The target was a protein from Candidatus Marinimicrobia that contains a secretion system C-terminal sorting domain. The site lay across its strands and adjoining loops, mixing hydrophobic and charged side chains.

Target sequence: MAENYALDPAYPNPFNVPFTLPFSLNESMHVTVDLFTLNGRKLMTVVDYDFGTGNHELMVNTDNLASDLYVVRTVINGHPNLQKVVLLK

The starting antibody Fv: VH: EVQLVESGGDLVKPGGSLKLSCAASRFTFSDYWMSWVRQTPDKRLEWVATISSRGGATYYPDSVKGRFTISRDNAKNTLYLQMSSLRSEDTAMYYCARDEDTPMDYWGQGTSVTVSS VL: DVVMTQTPLSLPVSLGDQASISCRSSQSLLHDVGFTYLHWYLQKPGQSPKVLMYKASNRFSGVSDRFSGSGSGTDFTLKISRVEAEDLGVYFCSQHVVVYATFGAGTKLELK

A model of the two together, with the target as the first chain:
């Protein structure tokens, strides 16, 4: 079954700033990426943008965050995807 | 504390149009996704639209898709809902709500829309 | 769509009673990061809904510890240990991560 996009795990994980979020799109789509604390407090909007077809690597710079566990929420085509990322400084 | 104030509700005839506004204050509006939720006369809650923090993505249920348009002006801290082709089943109290990974944590007081011939 | 089913629809109580409200979802609300995206709202008479509980068991800021939430997967319960007059109103459960929120029909907590 063909999918219109694929979202891969963020890497490195654990990371020491930055981490990369890879995804591929089979057609142009709107992608949002937001970063949260484990408790659900929003830290930043990474992107809220239209991406073209192809492979993308989104680098997420978190210079001002402490070592901790964070949640990345990626919404593509109305489908939220949640990942844990671990910052170890 | 977060403040959300809706306006623009009115009595309209079927097939009509109406634009609702929601003024936001006491938080950084441009950091948050925002939603409209309506409460019908039978007191049921129905989500009707969501917009991403910078306005790049919008989402609707099938019941309003193609008839309603959510938008925002982050410079004015204002959320909008443009409603067209209104039907009697669109009669409801319309709330704006701050939306994110947590629940819709703050709701306005609502603005009333009645669609009646 | 994720269907949320609340029982009972009406719950008559006396002040000081314990109260229990059930919510079932048509799909598991547990997500890969380990959170359960089930929320509770209270709408007091003449007011808009206000968040009460989030992610099944967490009380929102300012909510009395008389409220507790439990459950996972598809079956959830909100409990009130001692009902006070300020607790009267309609309780809604909802599933929600960011879009496509759905709500239960509500449970009206009212005096006998």
């Amino acid at each position: 079954m063909a999918e219109n996009y694929a979202l891969d795990p963020a890497y490195p994980n654990p990371f020491n700033v930055p981490f990369t979020l890879p995804f591929s799109l089979n057609e142009s789509m709107h992608v949002t990426v937001d970063l949260f604390t484990l408790n659900g407090r929003k830290l930043m909007t990474v992107v809220d943008y239209d991406f073209g077809t192809g492979n993308h690597e989104l680098m997420v710079n978190t210079d001002n965050l402490a070592s901790d566990l964070y949640v990345v929420r990626t919404v593509i085509n109305g489908h939220p995807n949640l990942q844990k990322v671990v910052l170890l400084k | 504390e977060v403040q959300l104030v809706e306006s623009g509700g009115d009595l309209v005839k079927p097939g009509g149009s109406l634009k609702l506004s929601c003024a936001a204050s006491r938080f950084t509006f441009s950091d948050y996704w925002m939603s409209w939720v309506r409460q019908t006369p039978d007191k049921r809650l129905e989500w009707v639209a969501t917009i991403s923090s910078r306005g790049g993505a919008t989402y609707y249920p099938d019941s309003v898709k193609g008839r309603f348009t959510i938008s925002r002006d982050n410079a004015k801290n204002t959320l909008y809902l443009q409603m067209s082709s209104l039907r009697s089943e669109d009669t409801a109290m319309y709330y704006c709500a701050r939306d994110e990974d947590t629940p819709m944590d703050y709701w306005g007081q609502g603005t009333s829309v009645t669609v009646s011939s | 769509d994720v269907v949320m089913t609340q029982t009972p629809l009406s719950l008559p109580v006396s002040l000081g009673d314990q109260a229990s409200i059930s919510c079932r979802s048509s799909q598991s609300l547990l997500h890969d990061v380990g959170f359960t995206y089930l929320h509770w709202y209270l709408q007091k008479p003449g007011q808009s809904p206000k968040v009460l509980m989030y992610k099944a068991s967490n009380r929102f800021s300012g909510v009395s510890d008389r409220f507790s939430g439990s459950g996972s997967g598809t079956d959830f319960t909100l409990k009130i240990s001692r009902v006070e007059a300020e607790d009267l109103g309609v309780y809604f459960c909802s599933q929600h991560v960011v879009v496509y929120a759905t709500f239960g029909a509500g449970t009206k907590l009212e005096l006998k």

All structures and binding outcomes here came from prediction, not measurement. Binder residues are labelled VH or VL and numbered sequentially along each chain; residues without a chain label belong to the target.

The first design had asparagine in place of VH Asp31, whose backbone hydrogen-bonded to Lys42, and serine in place of VL Val97, which packed on Pro80. On a quick pass, the pair seemed to help predicted binding, and it became the running best. VH Asn31 kept the Lys42 bond and added side-chain and backbone bonds to Thr45, while VL Ser97 made no steady contact. An amide can both donate and accept hydrogen bonds, which may suit this exposed strand, though neither mutation was tested alone.

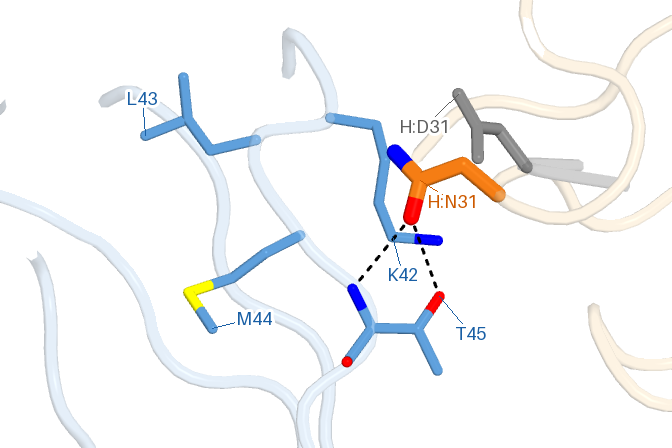
Asparagine (orange) in place of VH Asp31 (gray), with target Lys42, Leu43, Met44 and Thr45 in blue. Here and below, any dashes link polar atoms that lie close in one sampled model; the description keeps to bonds found in a majority of the models.

Next came serine in place of VH Asn31, tyrosine in place of VH Gly55 and asparagine in place of VL Lys55. The glycine's backbone had bonded to Asp48, and the lysine had grazed the Leu38 to Gly40 loop. With these in place, the target was predicted to be engaged far worse than by the running best. No reliable pose emerged. Serine may have been too short to sustain the Thr45 bonds, or tyrosine too bulky for the turn.

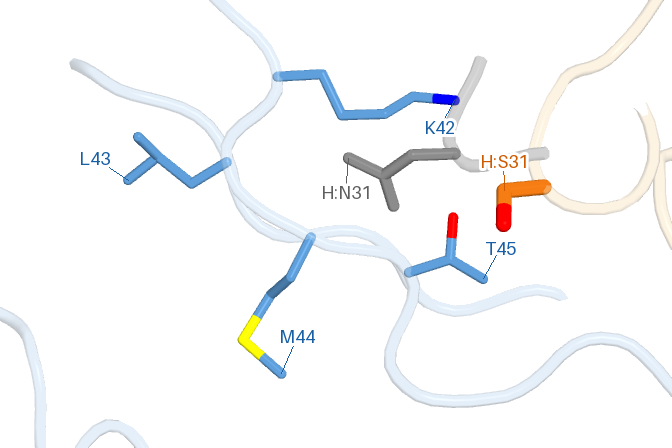
Serine in place of VH Asn31, with Lys42 through Thr45.

Another design put threonine in place of VH Ser53, phenylalanine in place of VH Ala57 and phenylalanine in place of VL Tyr54. The serine had bonded to Lys42, Thr45 and Asp48, the alanine had brushed His30 and Asp48, and the framework tyrosine had rested on Asn39. The computed effect on binding was strongly negative. The complex could not be placed with confidence, so crowding around CDR-H2 remained only a possible cause.

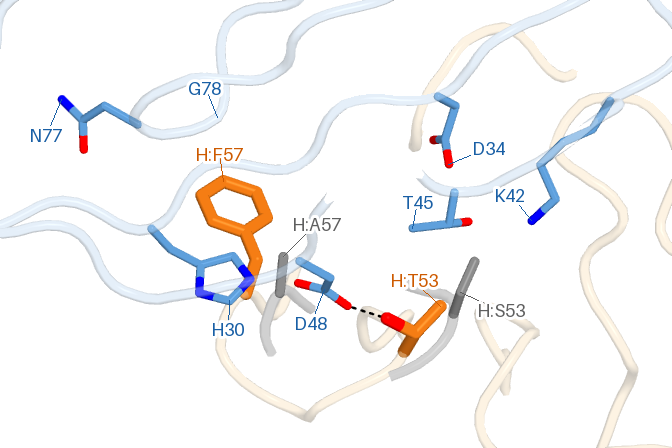
Threonine in place of VH Ser53 and phenylalanine in place of VH Ala57, with His30, Lys42, Thr45 and Asp48.

Arginine in place of VH Asn31 came with leucine in place of VL Val33 and isoleucine in place of VL Val98. The first valine had lain along Leu82, Gln83 and Lys84, and the second against Arg73 and Pro80. Relative to the running best, these mutations made a much poorer predicted binder. The pose was uncertain. Arginine would have replaced the Thr45-bonding amide with a positive charge near Lys42, although the larger VL side chains could also have interfered.

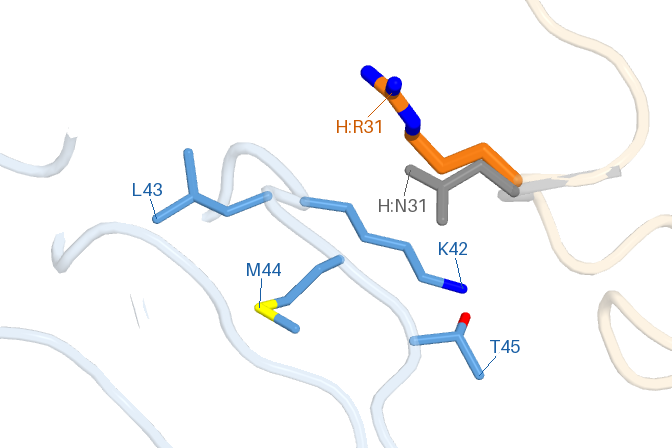
Arginine in place of VH Asn31, with Lys42 through Thr45.

The following design had leucine in place of VH Ala57, phenylalanine in place of VH Tyr59 and isoleucine in place of VL Tyr54. These sites had lain near His30, on Gly78 and on Asn39, respectively. Carrying all three, the binder was expected to bind far worse than the running best. With no dependable structure, the cost of removing two hydroxyls could not be separated from that of reshaping the side chains.

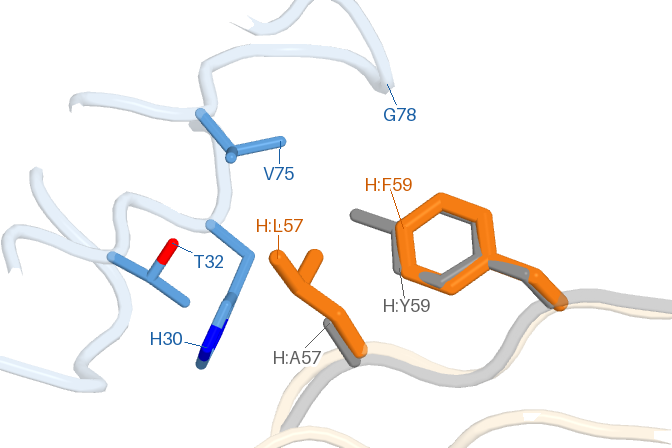
Leucine in place of VH Ala57 and phenylalanine in place of VH Tyr59, laid onto the earlier pose with His30, Thr32, Val75 and Gly78.

Glutamate in place of VH Gly56, which sat lightly against His30 and Asp48, was paired with alanine in place of VL Phe35, which packed on Leu38 and Val71. At first look, the pair seemed to hurt modelled binding badly. No clear binding mode was found. Plausibly the new carboxylate was repelled by Asp48, or removing the ring left a hydrophobic patch uncovered.

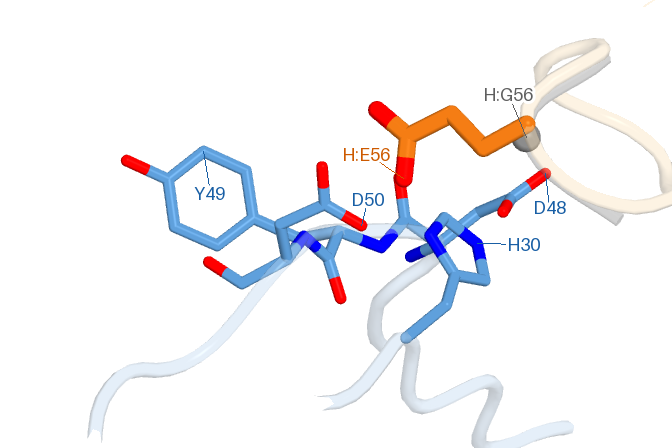
Glutamate in place of VH Gly56, laid onto the earlier pose with His30, Asp48, Tyr49 and Asp50.

Proline in place of VH Gly56 was then combined with serine in place of VH Asp101 and lysine in place of VL Tyr37. The aspartate had touched Phe36 and Gly40 and formed a salt bridge with Arg73; the tyrosine had packed on Leu82. With this set, the target was engaged far worse in the prediction than by the running best. The pose was unresolved. Proline restricts a turn, serine offers little to Arg73 and lysine is a poor partner for leucine, so any could have contributed.

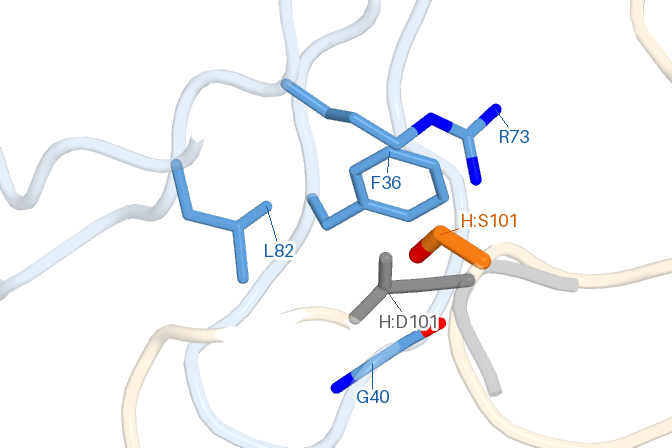
Serine in place of VH Asp101, laid onto the earlier pose with Phe36, Gly40, Arg73 and Leu82.

A single mutation followed, histidine in place of VH Tyr32, which packed on Lys42. Its predicted effect on binding was neutral, and the running best was retained. Histidine packed on the same lysine, with minor contact changes elsewhere. A smaller polar ring apparently served about as well against the lysine's long side chain.

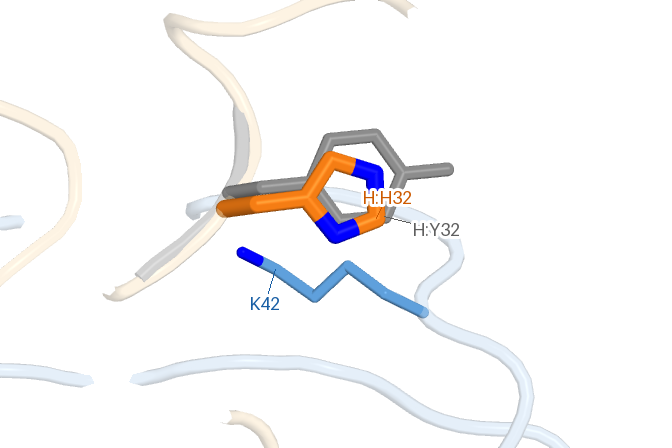
Histidine in place of VH Tyr32, with Lys42.

The next design had phenylalanine in place of VH Asn31, aspartate in place of VH Glu100 and phenylalanine in place of VL His31. Here the asparagine had bonded to Lys42 and Thr45, the glutamate to the Lys42 backbone, and the histidine had touched Leu82. Against the running best, this was a poorer predicted binder. VH Phe31 lay along Lys42, Leu43 and Met44 without the Thr45 bonds, VH Asp100 hardly reached the target, and VL Phe31 covered Pro80 and Leu82. The extra packing probably failed to repay the lost hydrogen bonds.

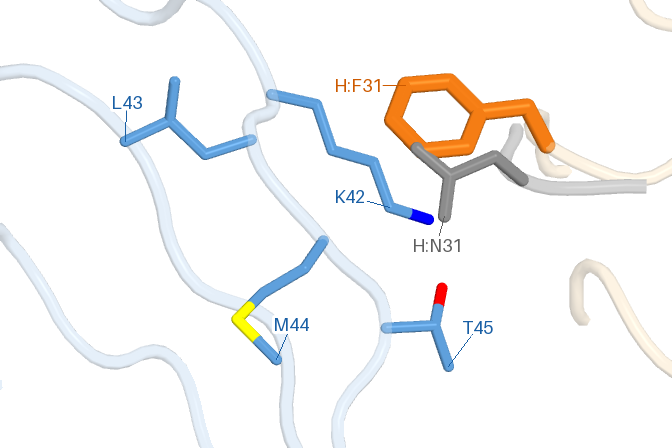
Phenylalanine in place of VH Asn31, with Lys42 through Thr45.

Tryptophan in place of VH Asp101 changed only the residue that touched Phe36 and Gly40 and paired with Arg73. Carrying it, the binder was predicted to bind far better than the running best, and it took over that role. The indole packed on Phe36, Arg73 and Leu82, while VH Glu100 gained contact with Phe36 and a salt bridge to Lys42. A broad ring can cover hydrophobic surface and lie against an arginine at once, which likely outweighed the lost charge pair.

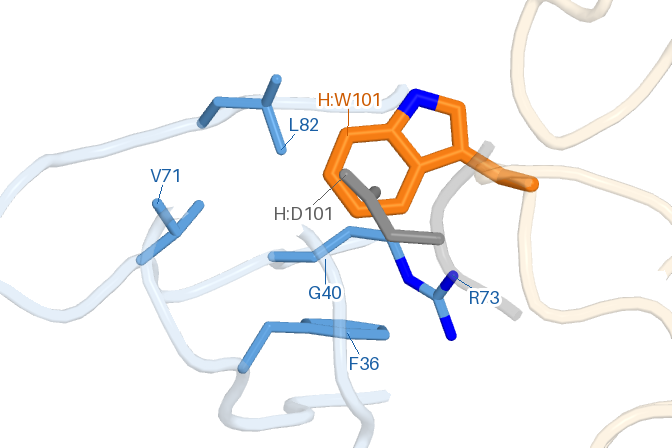
Tryptophan in place of VH Asp101, with Phe36, Gly40, Val71, Arg73 and Leu82.

Tyrosine in place of VH Trp101 then altered the ring lying on Phe36, Arg73 and Leu82. A quick pass suggested that it hurt predicted binding severely. Tyrosine kept Phe36 and Leu82 but no longer packed on Arg73, and the VH Glu100 backbone lost its bond to that arginine. Aromatic character alone seemed insufficient; the indole's reach to Arg73 probably mattered.

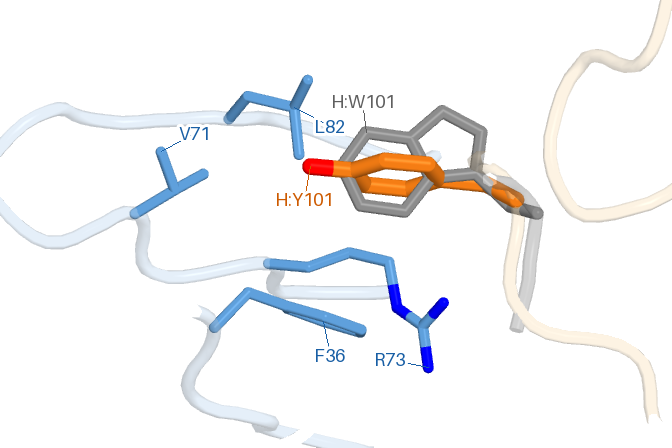
Tyrosine in place of VH Trp101, with Phe36, Val71, Arg73 and Leu82.

Alanine in place of VH Tyr59, which rested on Gly78, came with tyrosine in place of VH Glu100, which packed on Phe36 and formed salt bridges with Lys42 and Arg73. With both in place, modelled engagement was far worse than for the running best. No trustworthy pose resulted. Removing the acid between two positive side chains was a likely cause, though the lost Gly78 contact could have added to it.

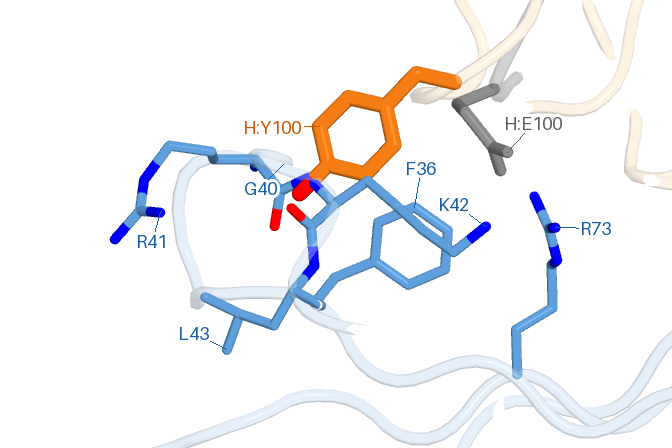
Tyrosine in place of VH Glu100, laid onto the earlier pose with Phe36, Gly40, Lys42 and Arg73.

Threonine in place of VH Gly56 was joined by tyrosine in place of VH Thr102 and glutamine in place of VL Val33. The old residues had, in turn, bonded to Asp48, bonded to the Gly40 backbone, and packed along Leu82 to Lys84. The expected effect on binding was strongly negative. VH Thr56 bonded to His30 and Asp48, but VH Tyr102 lost the Gly40 bond and VL Gln33 packed only on Leu82, keeping its backbone bond to Lys84. VH Glu100 also lost its Lys42 salt bridge. Together these losses may have outweighed the gains.

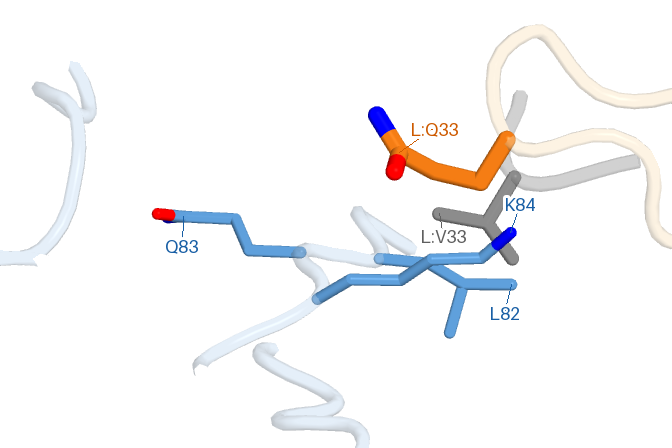
Glutamine in place of VL Val33, with Leu82, Gln83 and Lys84.

Another design had phenylalanine in place of VH Tyr32, tyrosine in place of VH Gly55 and lysine in place of VL Tyr37, at sites touching Lys42, Asp48 and Leu82, respectively. Relative to the running best, it was computed to be a far poorer binder. Its placement was unreliable. The latter two mutations had each appeared in an earlier design that fared similarly, raising suspicion of both without isolating either.

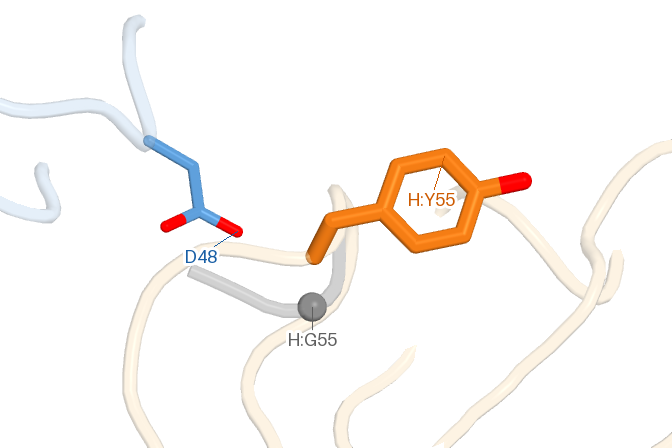
Tyrosine in place of VH Gly55, with Asp48.

Arginine in place of VH Tyr32 was tried alone, again at the ring packed on Lys42. Carrying it, the binder was predicted to bind much worse than the running best. Arginine scarcely met the lysine, and bonds from VH Asn31 to Thr45, VH Glu100 to Arg73 and VH Thr102 to Gly40 were lost. Since histidine had been tolerated, the likely trouble was a flexible, fully positive side chain beside Lys42.

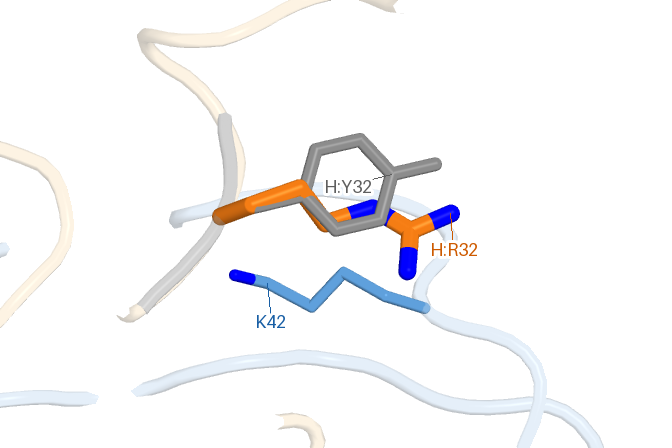
Arginine in place of VH Tyr32, with Lys42.

Threonine in place of VH Ser52 came with glutamine in place of both VL Lys55 and VL Val98. The serine had bonded to Asp48, the lysine to the Leu38 backbone, and the valine had packed on Arg73 and Pro80. On first inspection, the set seemed to help predicted binding, and it became the running best. VH Thr52 kept the Asp48 bond and added packing on Thr32, plausibly through its extra methyl. VL Gln55 bonded to the Asn39 backbone, and VL Gln98 only skimmed Pro80. VH Trp101 left Phe36 and Leu82 for Val75 and Pro80 but stayed on Arg73. No single mutation could be credited.

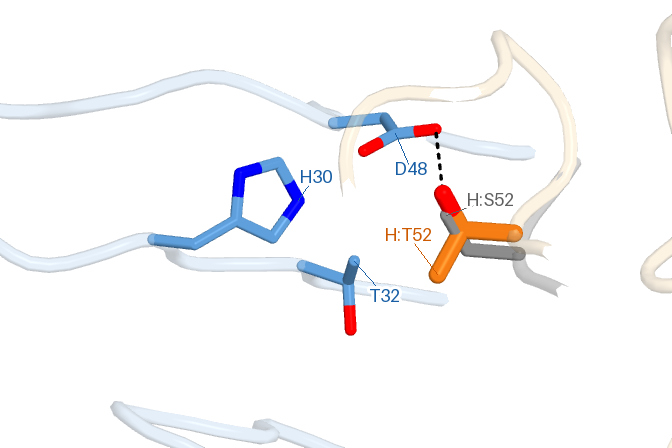
Threonine in place of VH Ser52, with His30, Thr32 and Asp48.

Serine in place of VH Ala57, which now packed on His30, was paired with isoleucine in place of VH Glu100, which bridged Lys42 and Arg73 while lying near the like-charged Asp34. With these in place, the target was predicted to be engaged far worse than by the running best. No convincing pose formed. Any relief of repulsion from Asp34 was probably outweighed by losing the salt bridges, although the serine could have shared the blame.

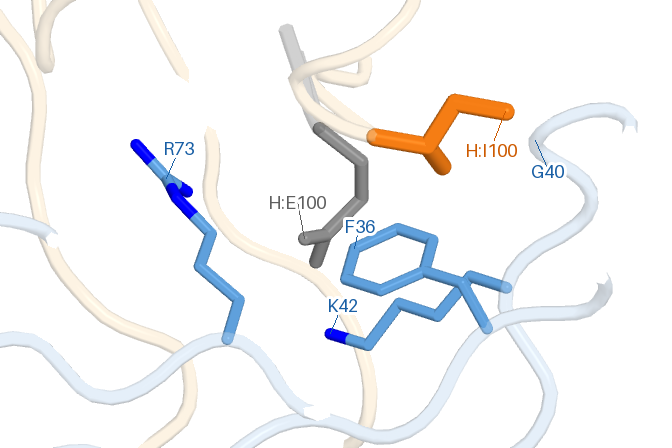
Isoleucine in place of VH Glu100, with Phe36, Gly40, Lys42 and Arg73.

The best design overall carried VH Asn31, Thr52 and Trp101 with VL Gln55, Ser97 and Gln98. It had a confidently modelled interface and was predicted to bind far better than the start.

Final sequence: VH: EVQLVESGGDLVKPGGSLKLSCAASRFTFSNYWMSWVRQTPDKRLEWVATITSRGGATYYPDSVKGRFTISRDNAKNTLYLQMSSLRSEDTAMYYCARDEWTPMDYWGQGTSVTVSS VL: DVVMTQTPLSLPVSLGDQASISCRSSQSLLHDVGFTYLHWYLQKPGQSPKVLMYQASNRFSGVSDRFSGSGSGTDFTLKISRVEAEDLGVYFCSQHSQVYATFGAGTKLELK

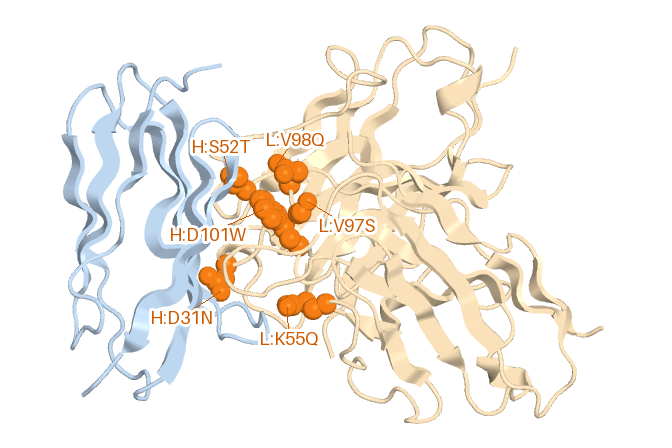
The whole final complex, with the target pale blue, the binder pale orange and the mutated side chains as orange spheres.

The predictions favored tryptophan at VH 101, against Arg73 and its hydrophobic neighbours, and a ring at VH 32, against Lys42. Single mutations supported these preferences and argued against tyrosine at the first position and arginine at the second.

The remaining preferences rested on combined mutations and modelled contacts. The predictions favored glutamate at VH 100, long enough to bridge Lys42 and Arg73, and asparagine at VH 31 to bond with Thr45. Around His30, Thr45 and Asp48, they favored small hydroxyl side chains at VH 52 and 53, glycines at VH 55 and 56, and alanine at VH 57. VH Trp33 bonded to Asp34 and packed on Thr32 and Val75, VH Tyr59 covered Gly78, and VH Thr102 bonded to Gly40. VL Val33, Phe35 and Tyr37 supplied nonpolar cover around Leu38, Val71 and Leu82. Designs that added bulk to the CDR-H2 turn, removed the VH 100 acid or stripped that nonpolar cover were all predicted to bind worse.